Interviewer: What surface does this minibinder cover on its target, a Suppressor of forked domain-containing protein from Eumetazoa?

Designer: A mostly helical patch with exposed hydrophobic side chains, a short loop at one end and charged residues around the rim. The binder lays its second and third helices across it. Every structure here is modelled, so every effect on binding is a prediction.

Interviewer: The target sequence is MAAMPPEQVGYVPDKLKKAEKRIRTQSYDTEAWSVLIRDSQMKPIENARPVYEQLVEQFPTSGKYWRIYIEQEVI

The starting binder is QSLLDRFLEKLPLSSLSPRFKRLLQKAFNNFPASEPSPERVVDFREDLADAIVPVLQRTGGGSKASTKKLRRVVRRPIREILRELQ

Predicted starting complex, target first:
Amino acid sequence: MAAMPPEQVGYVPDKLKKAEKRIRTQSYDTEAWSVLIRDSQMKPIENARPVYEQLVEQFPTSGKYWRIYIEQEVI
Amino acid sequence: QSLLDRFLEKLPLSSLSPRFKRLLQKAFNNFPASEPSPERVVDFREDLADAIVPVLQRTGGGSKASTKKLRRVVRRPIREILRELQ
């Protein structure tokens, strides 16, 4: 074990980056979106809002995704 | 008169935050004019109501309204607005 191991924050960076790449290639990939949503829910809303904005722009009739966004904005 | 204004007229409002109002406005404005399926319209209405009711309960303060009653109060005007978008 190293004397000063790096800090772990949120999801493993590789998994998150793969999900972001999948969304850029297939914007309707809901499996990849679920990875981003889970990660975003661990962050302050200021840091997560861009993801929620992209989410609801991609799925404007999804009440589920609007609910997630609204709940995070109002704490 | 905006869709948000018409929706808000139907609610037992106290003070709602400007950010909450903007998100509701975006949700209605982004709902496509040519339908999604009837099932998706129902799902959207119910999920949106689920997001709104806790906010009304929290901002309502001392007013005691059951979750079921508030859902009914919120559901009806959402349904009316979505019907007009078709």

What happens with A27F/F31Y/F44Y?

Designer: That design is far less likely to bind, by the model, and has no reliable placement. Originally, binder Ala27 rests against target Trp66, Phe31 against Thr61, and Phe44 against Thr61, Gly63 and Trp66. All the replacements add bulk, so crowding is plausible, though none can be singled out.

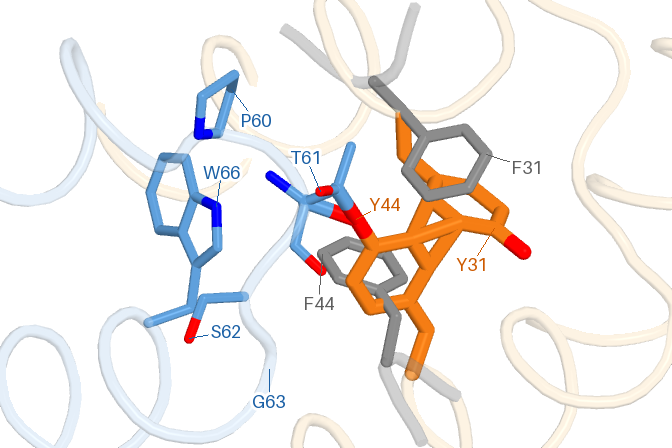
F44Y and F31Y near target Thr61 and Trp66, with old side chains gray, new ones orange and target residues blue. The close-ups each come from a single predicted structure, whose polar contacts are dashed; some don't hold up in repeat predictions, and the text doesn't count them.

Interviewer: And L48P, in the binder's third helix?

Designer: It is predicted to be very harmful, leaving the pose uncertain. Leu48 only grazes target Ile70, so the likelier cause is proline disrupting the helix's backbone hydrogen bonds.

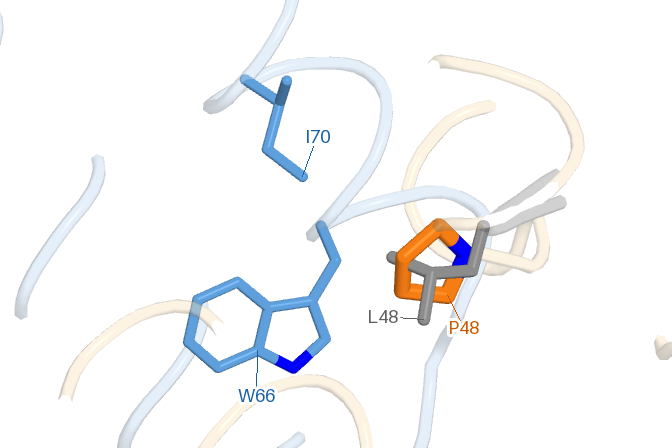
L48P overlaid on the earlier pose, near target Trp66 and Ile70.

Interviewer: What about A51Y?

Designer: Binding becomes much less likely, by the model, with no dependable arrangement. Binder Ala51 nestles against target Arg67 and Ile70, where there is probably no room for a tyrosine ring.

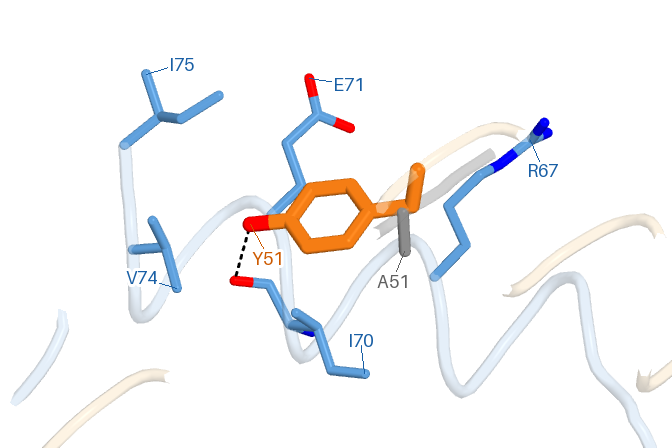
A51Y near target Arg67, Ile70 and Val74.

Interviewer: How does L24P/F31Y/R40N fare?

Designer: It is predicted to be strongly harmful, and no convincing complex forms. In the starting binder, Leu24 brushes target Ile70, while Phe31 and Arg40 lean on Thr61. Proline inside the second helix is a natural suspect, but the other replacements may contribute.

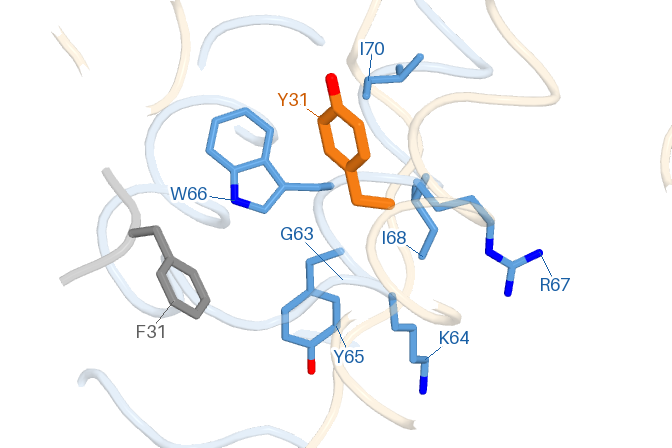
F31Y overlaid on the earlier pose, with target Gly63, Trp66 and Arg67.

Interviewer: What does L23V/D47N do?

Designer: The pair is predicted to be helpful and becomes the current lead. Binder Val23 keeps leucine's contacts with target Tyr69, Ile70 and Glu73. Asn47 stays against Gly63 and meets Arg67, giving up aspartate's contact and backbone hydrogen bond with Lys64. Binder Asp43 gains a hydrogen bond to the Gly63 backbone, while some packing elsewhere is lost. The third helix may sit better, but either replacement could be responsible.

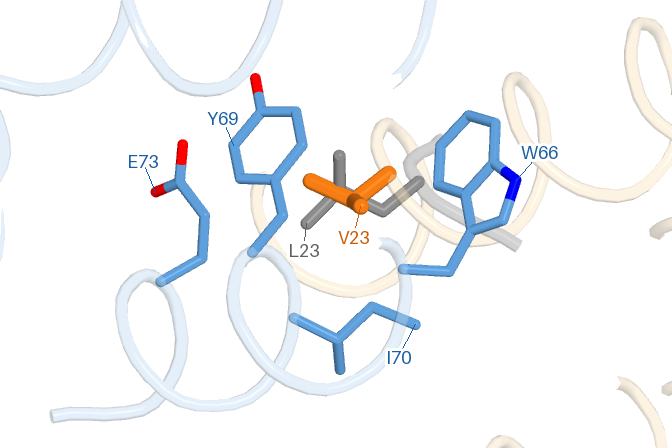
L23V beside target Trp66, Tyr69, Ile70 and Glu73.

Interviewer: Building on that, what about A27Q?

Designer: By the model, this design is far less likely to bind and finds no trustworthy pose. Alanine's methyl group lies against target Trp66, and a longer, polar glutamine probably cannot fit there.

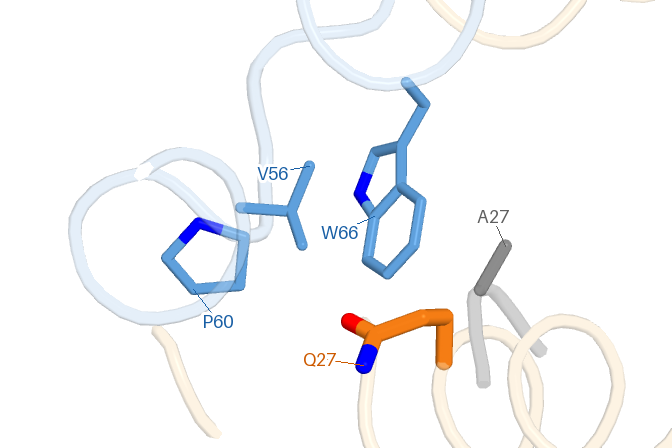
A27Q overlaid on the earlier pose, near target Val56, Pro60 and Trp66.

Interviewer: And A27K/A51V?

Designer: They are predicted to be very harmful, with the placement unresolved. The binder's alanines face target Trp66 and Ile70, respectively. Long, charged lysine and branched valine could each obstruct that close approach.

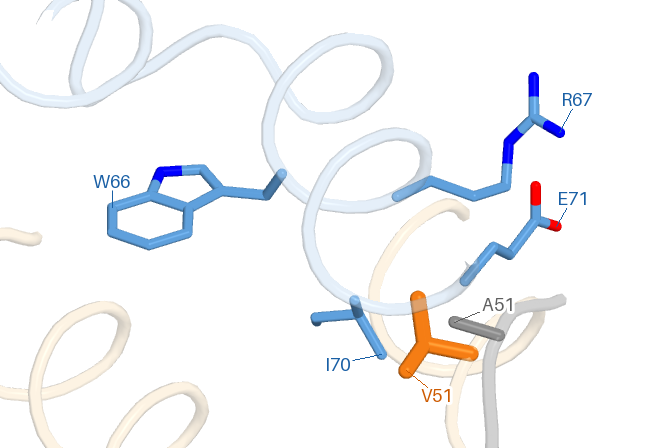
A51V overlaid on the earlier pose, near target Arg67 and Ile70.

Interviewer: What comes of P54F?

Designer: It makes binding more likely, by the model, and joins the current lead. Binder Pro54 has no lasting contact, whereas phenylalanine reaches target Glu71 and Ile75. Binder Arg40 also gains a hydrogen bond to Thr61, and Ala51 regains Arg67. The benefit may come from covering more surface, from removing a proline within a helix, or both.

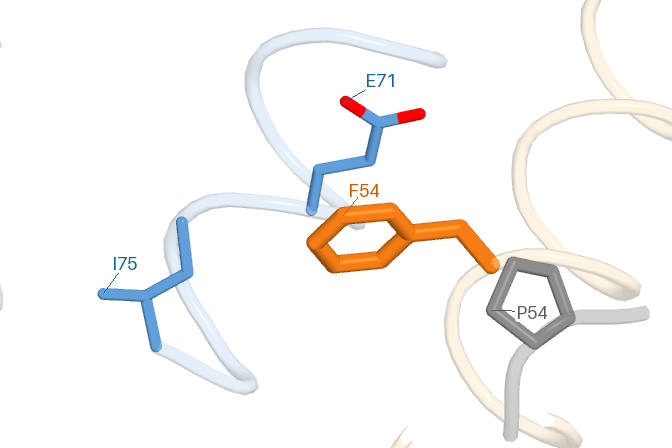
P54F with target Glu71 and Ile75.

Interviewer: How about F31N/D50W?

Designer: That combination is predicted to be very harmful. Binder Asn31 loses phenylalanine's contact with target Thr61. Trp50 still touches Arg67 but cannot make aspartate's salt bridge. The binder's Arg40 and Asp43 also lose their hydrogen bonds to Thr61 and Gly63, and new packing elsewhere apparently fails to compensate.

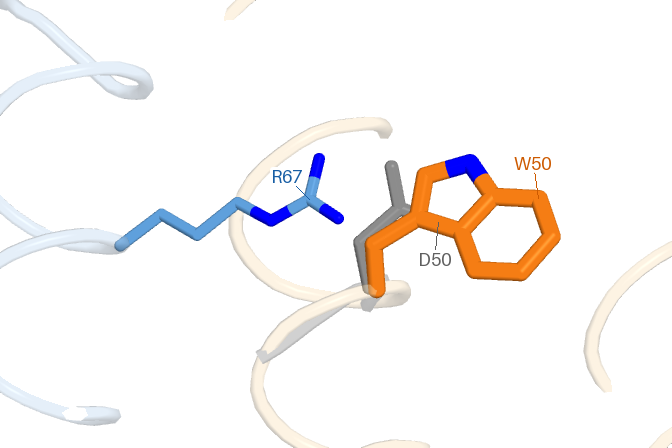
D50W beside target Arg67.

Interviewer: What is the outcome for K26R/F44Q?

Designer: It is predicted to be harmless but no improvement, so the current lead stays. Binder Arg26 preserves lysine's salt bridge to target Glu53 and its contact with Trp66. Gln44 trades phenylalanine's packing on Thr61 and Trp66 for hydrogen bonds to the Thr61 and Gly63 backbone. Those may offset the losses, which include binder Phe31's contact with Thr61.

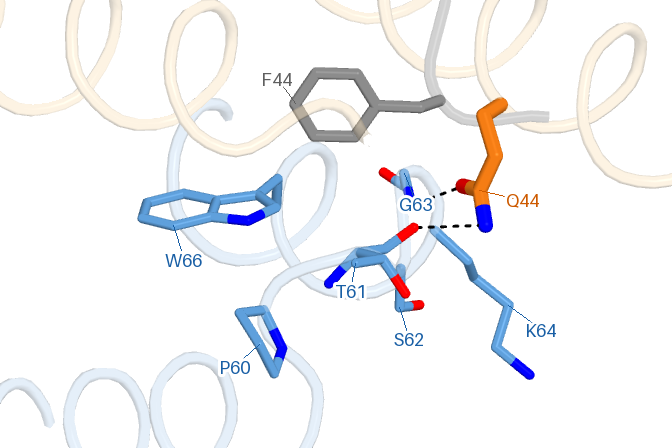
F44Q near target Thr61, Gly63 and Trp66.

Interviewer: And the charge reversal R58E?

Designer: Binding is about equally likely, by the model, and the replacement is not kept. Either binder side chain rests against target Val74, suggesting that charge matters little here. Binder Arg40's hydrogen bond to Thr61 disappears without evident cost.

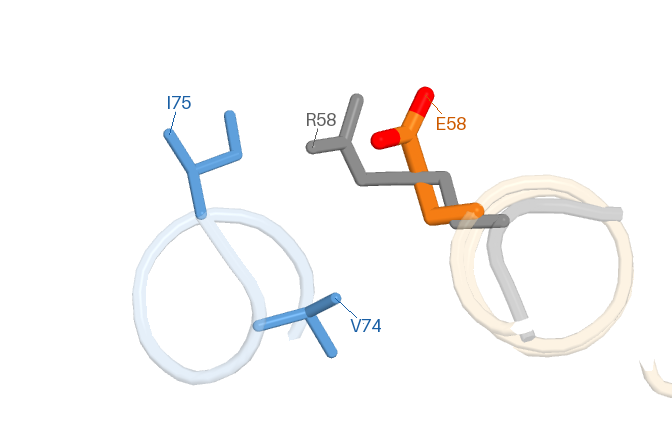
R58E near target Val74 and Ile75.

Interviewer: What about R40S/F44L/F54V?

Designer: This design is much less likely to bind, by the model. Binder Ser40 loses arginine's hydrogen bond to target Thr61, and Leu44 keeps Trp66 but lets go of Thr61. Val54 hardly reaches Glu71 and misses Ile75. Smaller side chains seem to loosen both ends of the interface at once.

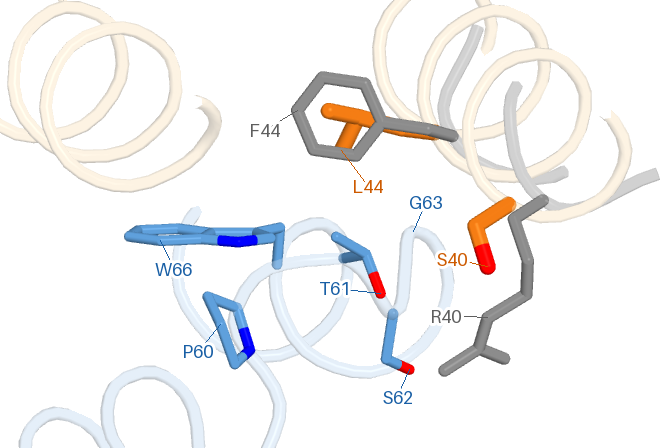
F44L and R40S near target Pro60, Thr61 and Trp66.

Interviewer: How does N30A turn out?

Designer: It is predicted to be helpful and is carried into the current lead. Binder Asn30 only skims target Pro60 and Trp66, while alanine settles against Trp66. Binder Ser34 now meets Pro60, and Arg40's hydrogen bond moves to the Thr61 backbone. A small, helix-favoring side chain probably lets this stretch lie closer.

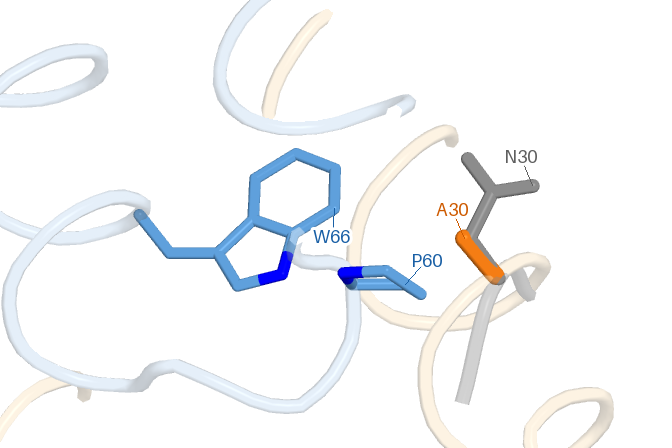
N30A with target Pro60 and Trp66.

Interviewer: And E46S on the binder?

Designer: It is predicted to be neutral and is left out. Neither side chain holds a contact with the target. Binder Asn47 picks up target Lys64, with no clear benefit.

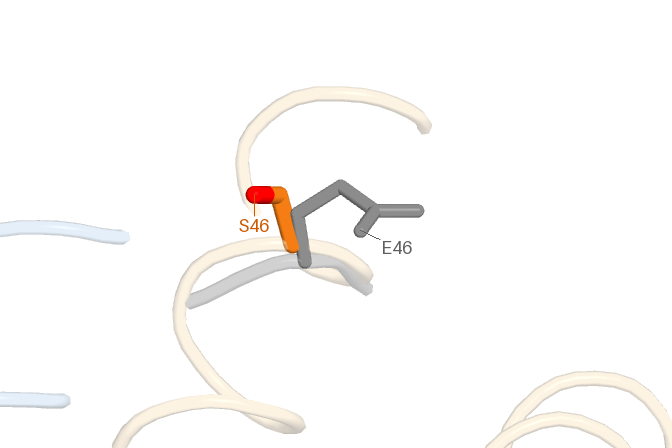
E46S, with no target residue close enough to draw.

Interviewer: What does R19K/D50E give?

Designer: A design less likely to bind, by the model, although both charges are conserved. Binder Arg19 lies against target Arg49 despite their like charges, whereas lysine only brushes the target's Glu46 and Glu73. Binder Glu50 touches Arg67 but loses the salt bridge. Side-chain length and shape may matter alongside charge.

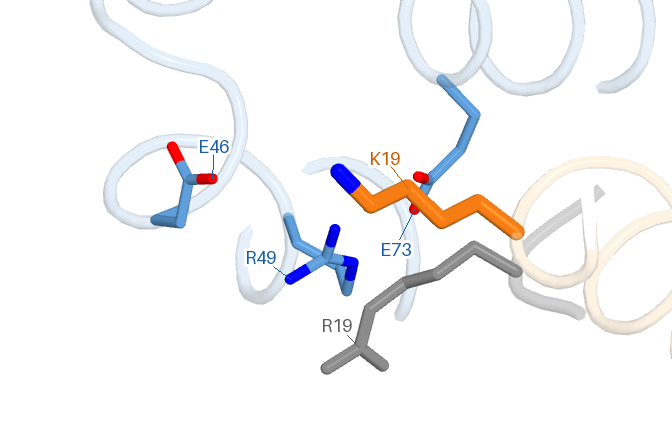
R19K near target Glu46, Arg49 and Glu73.

Interviewer: What about R19E/V23M?

Designer: The predicted effect is strongly harmful. Binder Glu19 leaves target Arg49 and sits near Glu73, exchanging one like-charge pairing for another. Met23 keeps Tyr69, Ile70 and Glu73 but lacks the Trp66 contact that valine makes in the current lead. The binder's Ala30, Ser34 and Arg40 also lose interactions with Trp66, Pro60 and the Thr61 backbone. Repulsion or extra bulk could be unsettling the fit.

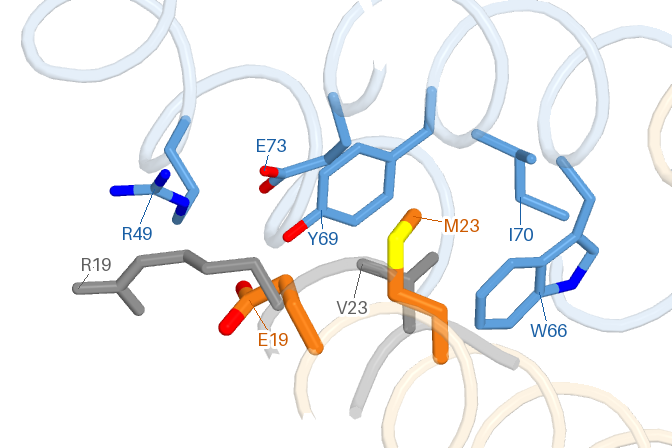
V23M and R19E near target Arg49, Trp66, Tyr69 and Glu73.

Interviewer: And S34N/A51N?

Designer: By the model, binding is far less likely. Binder Asn34 loses serine's contact with target Pro60. Asn51 stays on Ile70 and hydrogen-bonds to Arg67, but the pose shifts: binder Lys26 and Ala30 leave Trp66, and Phe31 leaves Thr61. Extra bulk at position 51 may displace the binder, consistent with the tyrosine and valine designs.

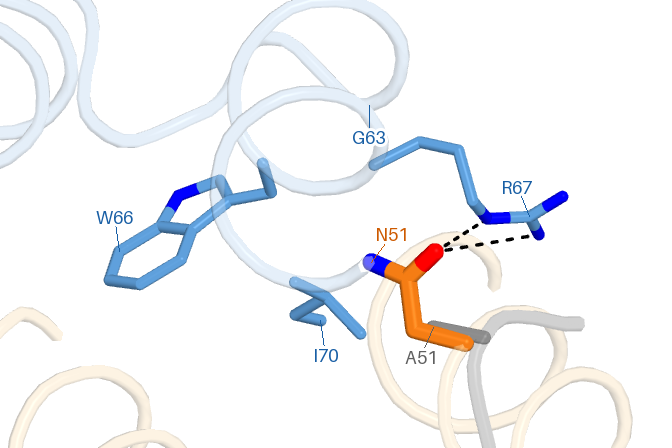
A51N near target Arg67 and Ile70, with the old binder overlaid on the new pose.

Interviewer: How does V23L/R40Q compare?

Designer: It is predicted to be harmful. Restoring binder Leu23 keeps target Tyr69, Ile70 and Glu73 but drops Trp66. Gln40 still touches and hydrogen-bonds to Thr61, though no longer through that residue's backbone. These modest differences do not reveal which replacement is costly.

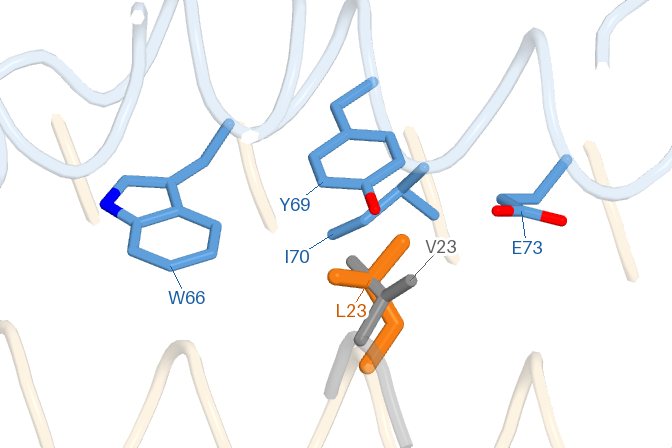
V23L beside target Trp66, Tyr69, Ile70 and Glu73.

Interviewer: What happens with S2T/L3P/L82I?

Designer: This design is more likely to bind, by the model, and becomes the current lead. The replacements lie near the binder's ends, in the opening loop and the first and fourth helices, with no stable target contact before or after. Binder Val23 even loses target Trp66, so that contact seems dispensable. The contacts do not explain the gain.

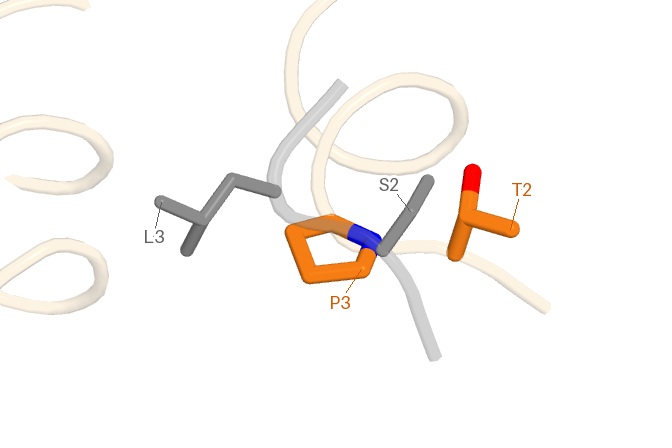
S2T and L3P, with the old binder overlaid on the new pose and no target residue close enough to draw.

Interviewer: Which design is best overall?

Designer: That one, carrying S2T/L3P/L23V/N30A/D47N/P54F/L82I. By the model, it is far more likely to bind than the start, and its interface is confidently predicted.

Its sequence is QTPLDRFLEKLPLSSLSPRFKRVLQKAFNAFPASEPSPERVVDFRENLADAIVFVLQRTGGGSKASTKKLRRVVRRPIREIIRELQ

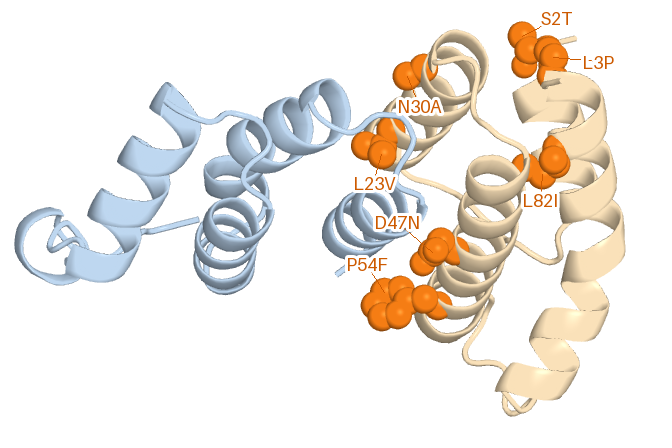
The final complex, with the target pale blue, the binder pale orange and side chains that differ from the start as orange spheres.

Interviewer: So what does this target want from a binder?

Designer: The predictions favor small side chains against its hydrophobic center: binder Ala27 and Ala30 on target Trp66, and Ala51 on Arg67 and Ile70. Around them, they favor nonpolar coverage, with binder Phe20, Val23 and Val55 over target Tyr69, Ile70 and Val74, and Phe54 reaching Glu71 and Ile75. Binder Phe44 also covers Trp66, though glutamine is tolerated there alongside Arg26.

At the rim, the favored design pairs a positive residue at binder position 26 with target Glu53, and binder Asp50 with Arg67, while retaining Arg19 against Arg49. Along the target's loop and the following helix, binder Phe31, Ser34 and Asn47 supply packing, and Arg40 and Asp43 hydrogen-bond to the backbone. Several of these preferences rest on combined replacements, so they are less certain. Binder positions 46 and 58 appear permissive.

The predictions argue against enlarging binder positions 27 or 51, putting proline in the middle of the contacting helices, or shrinking several interface side chains together.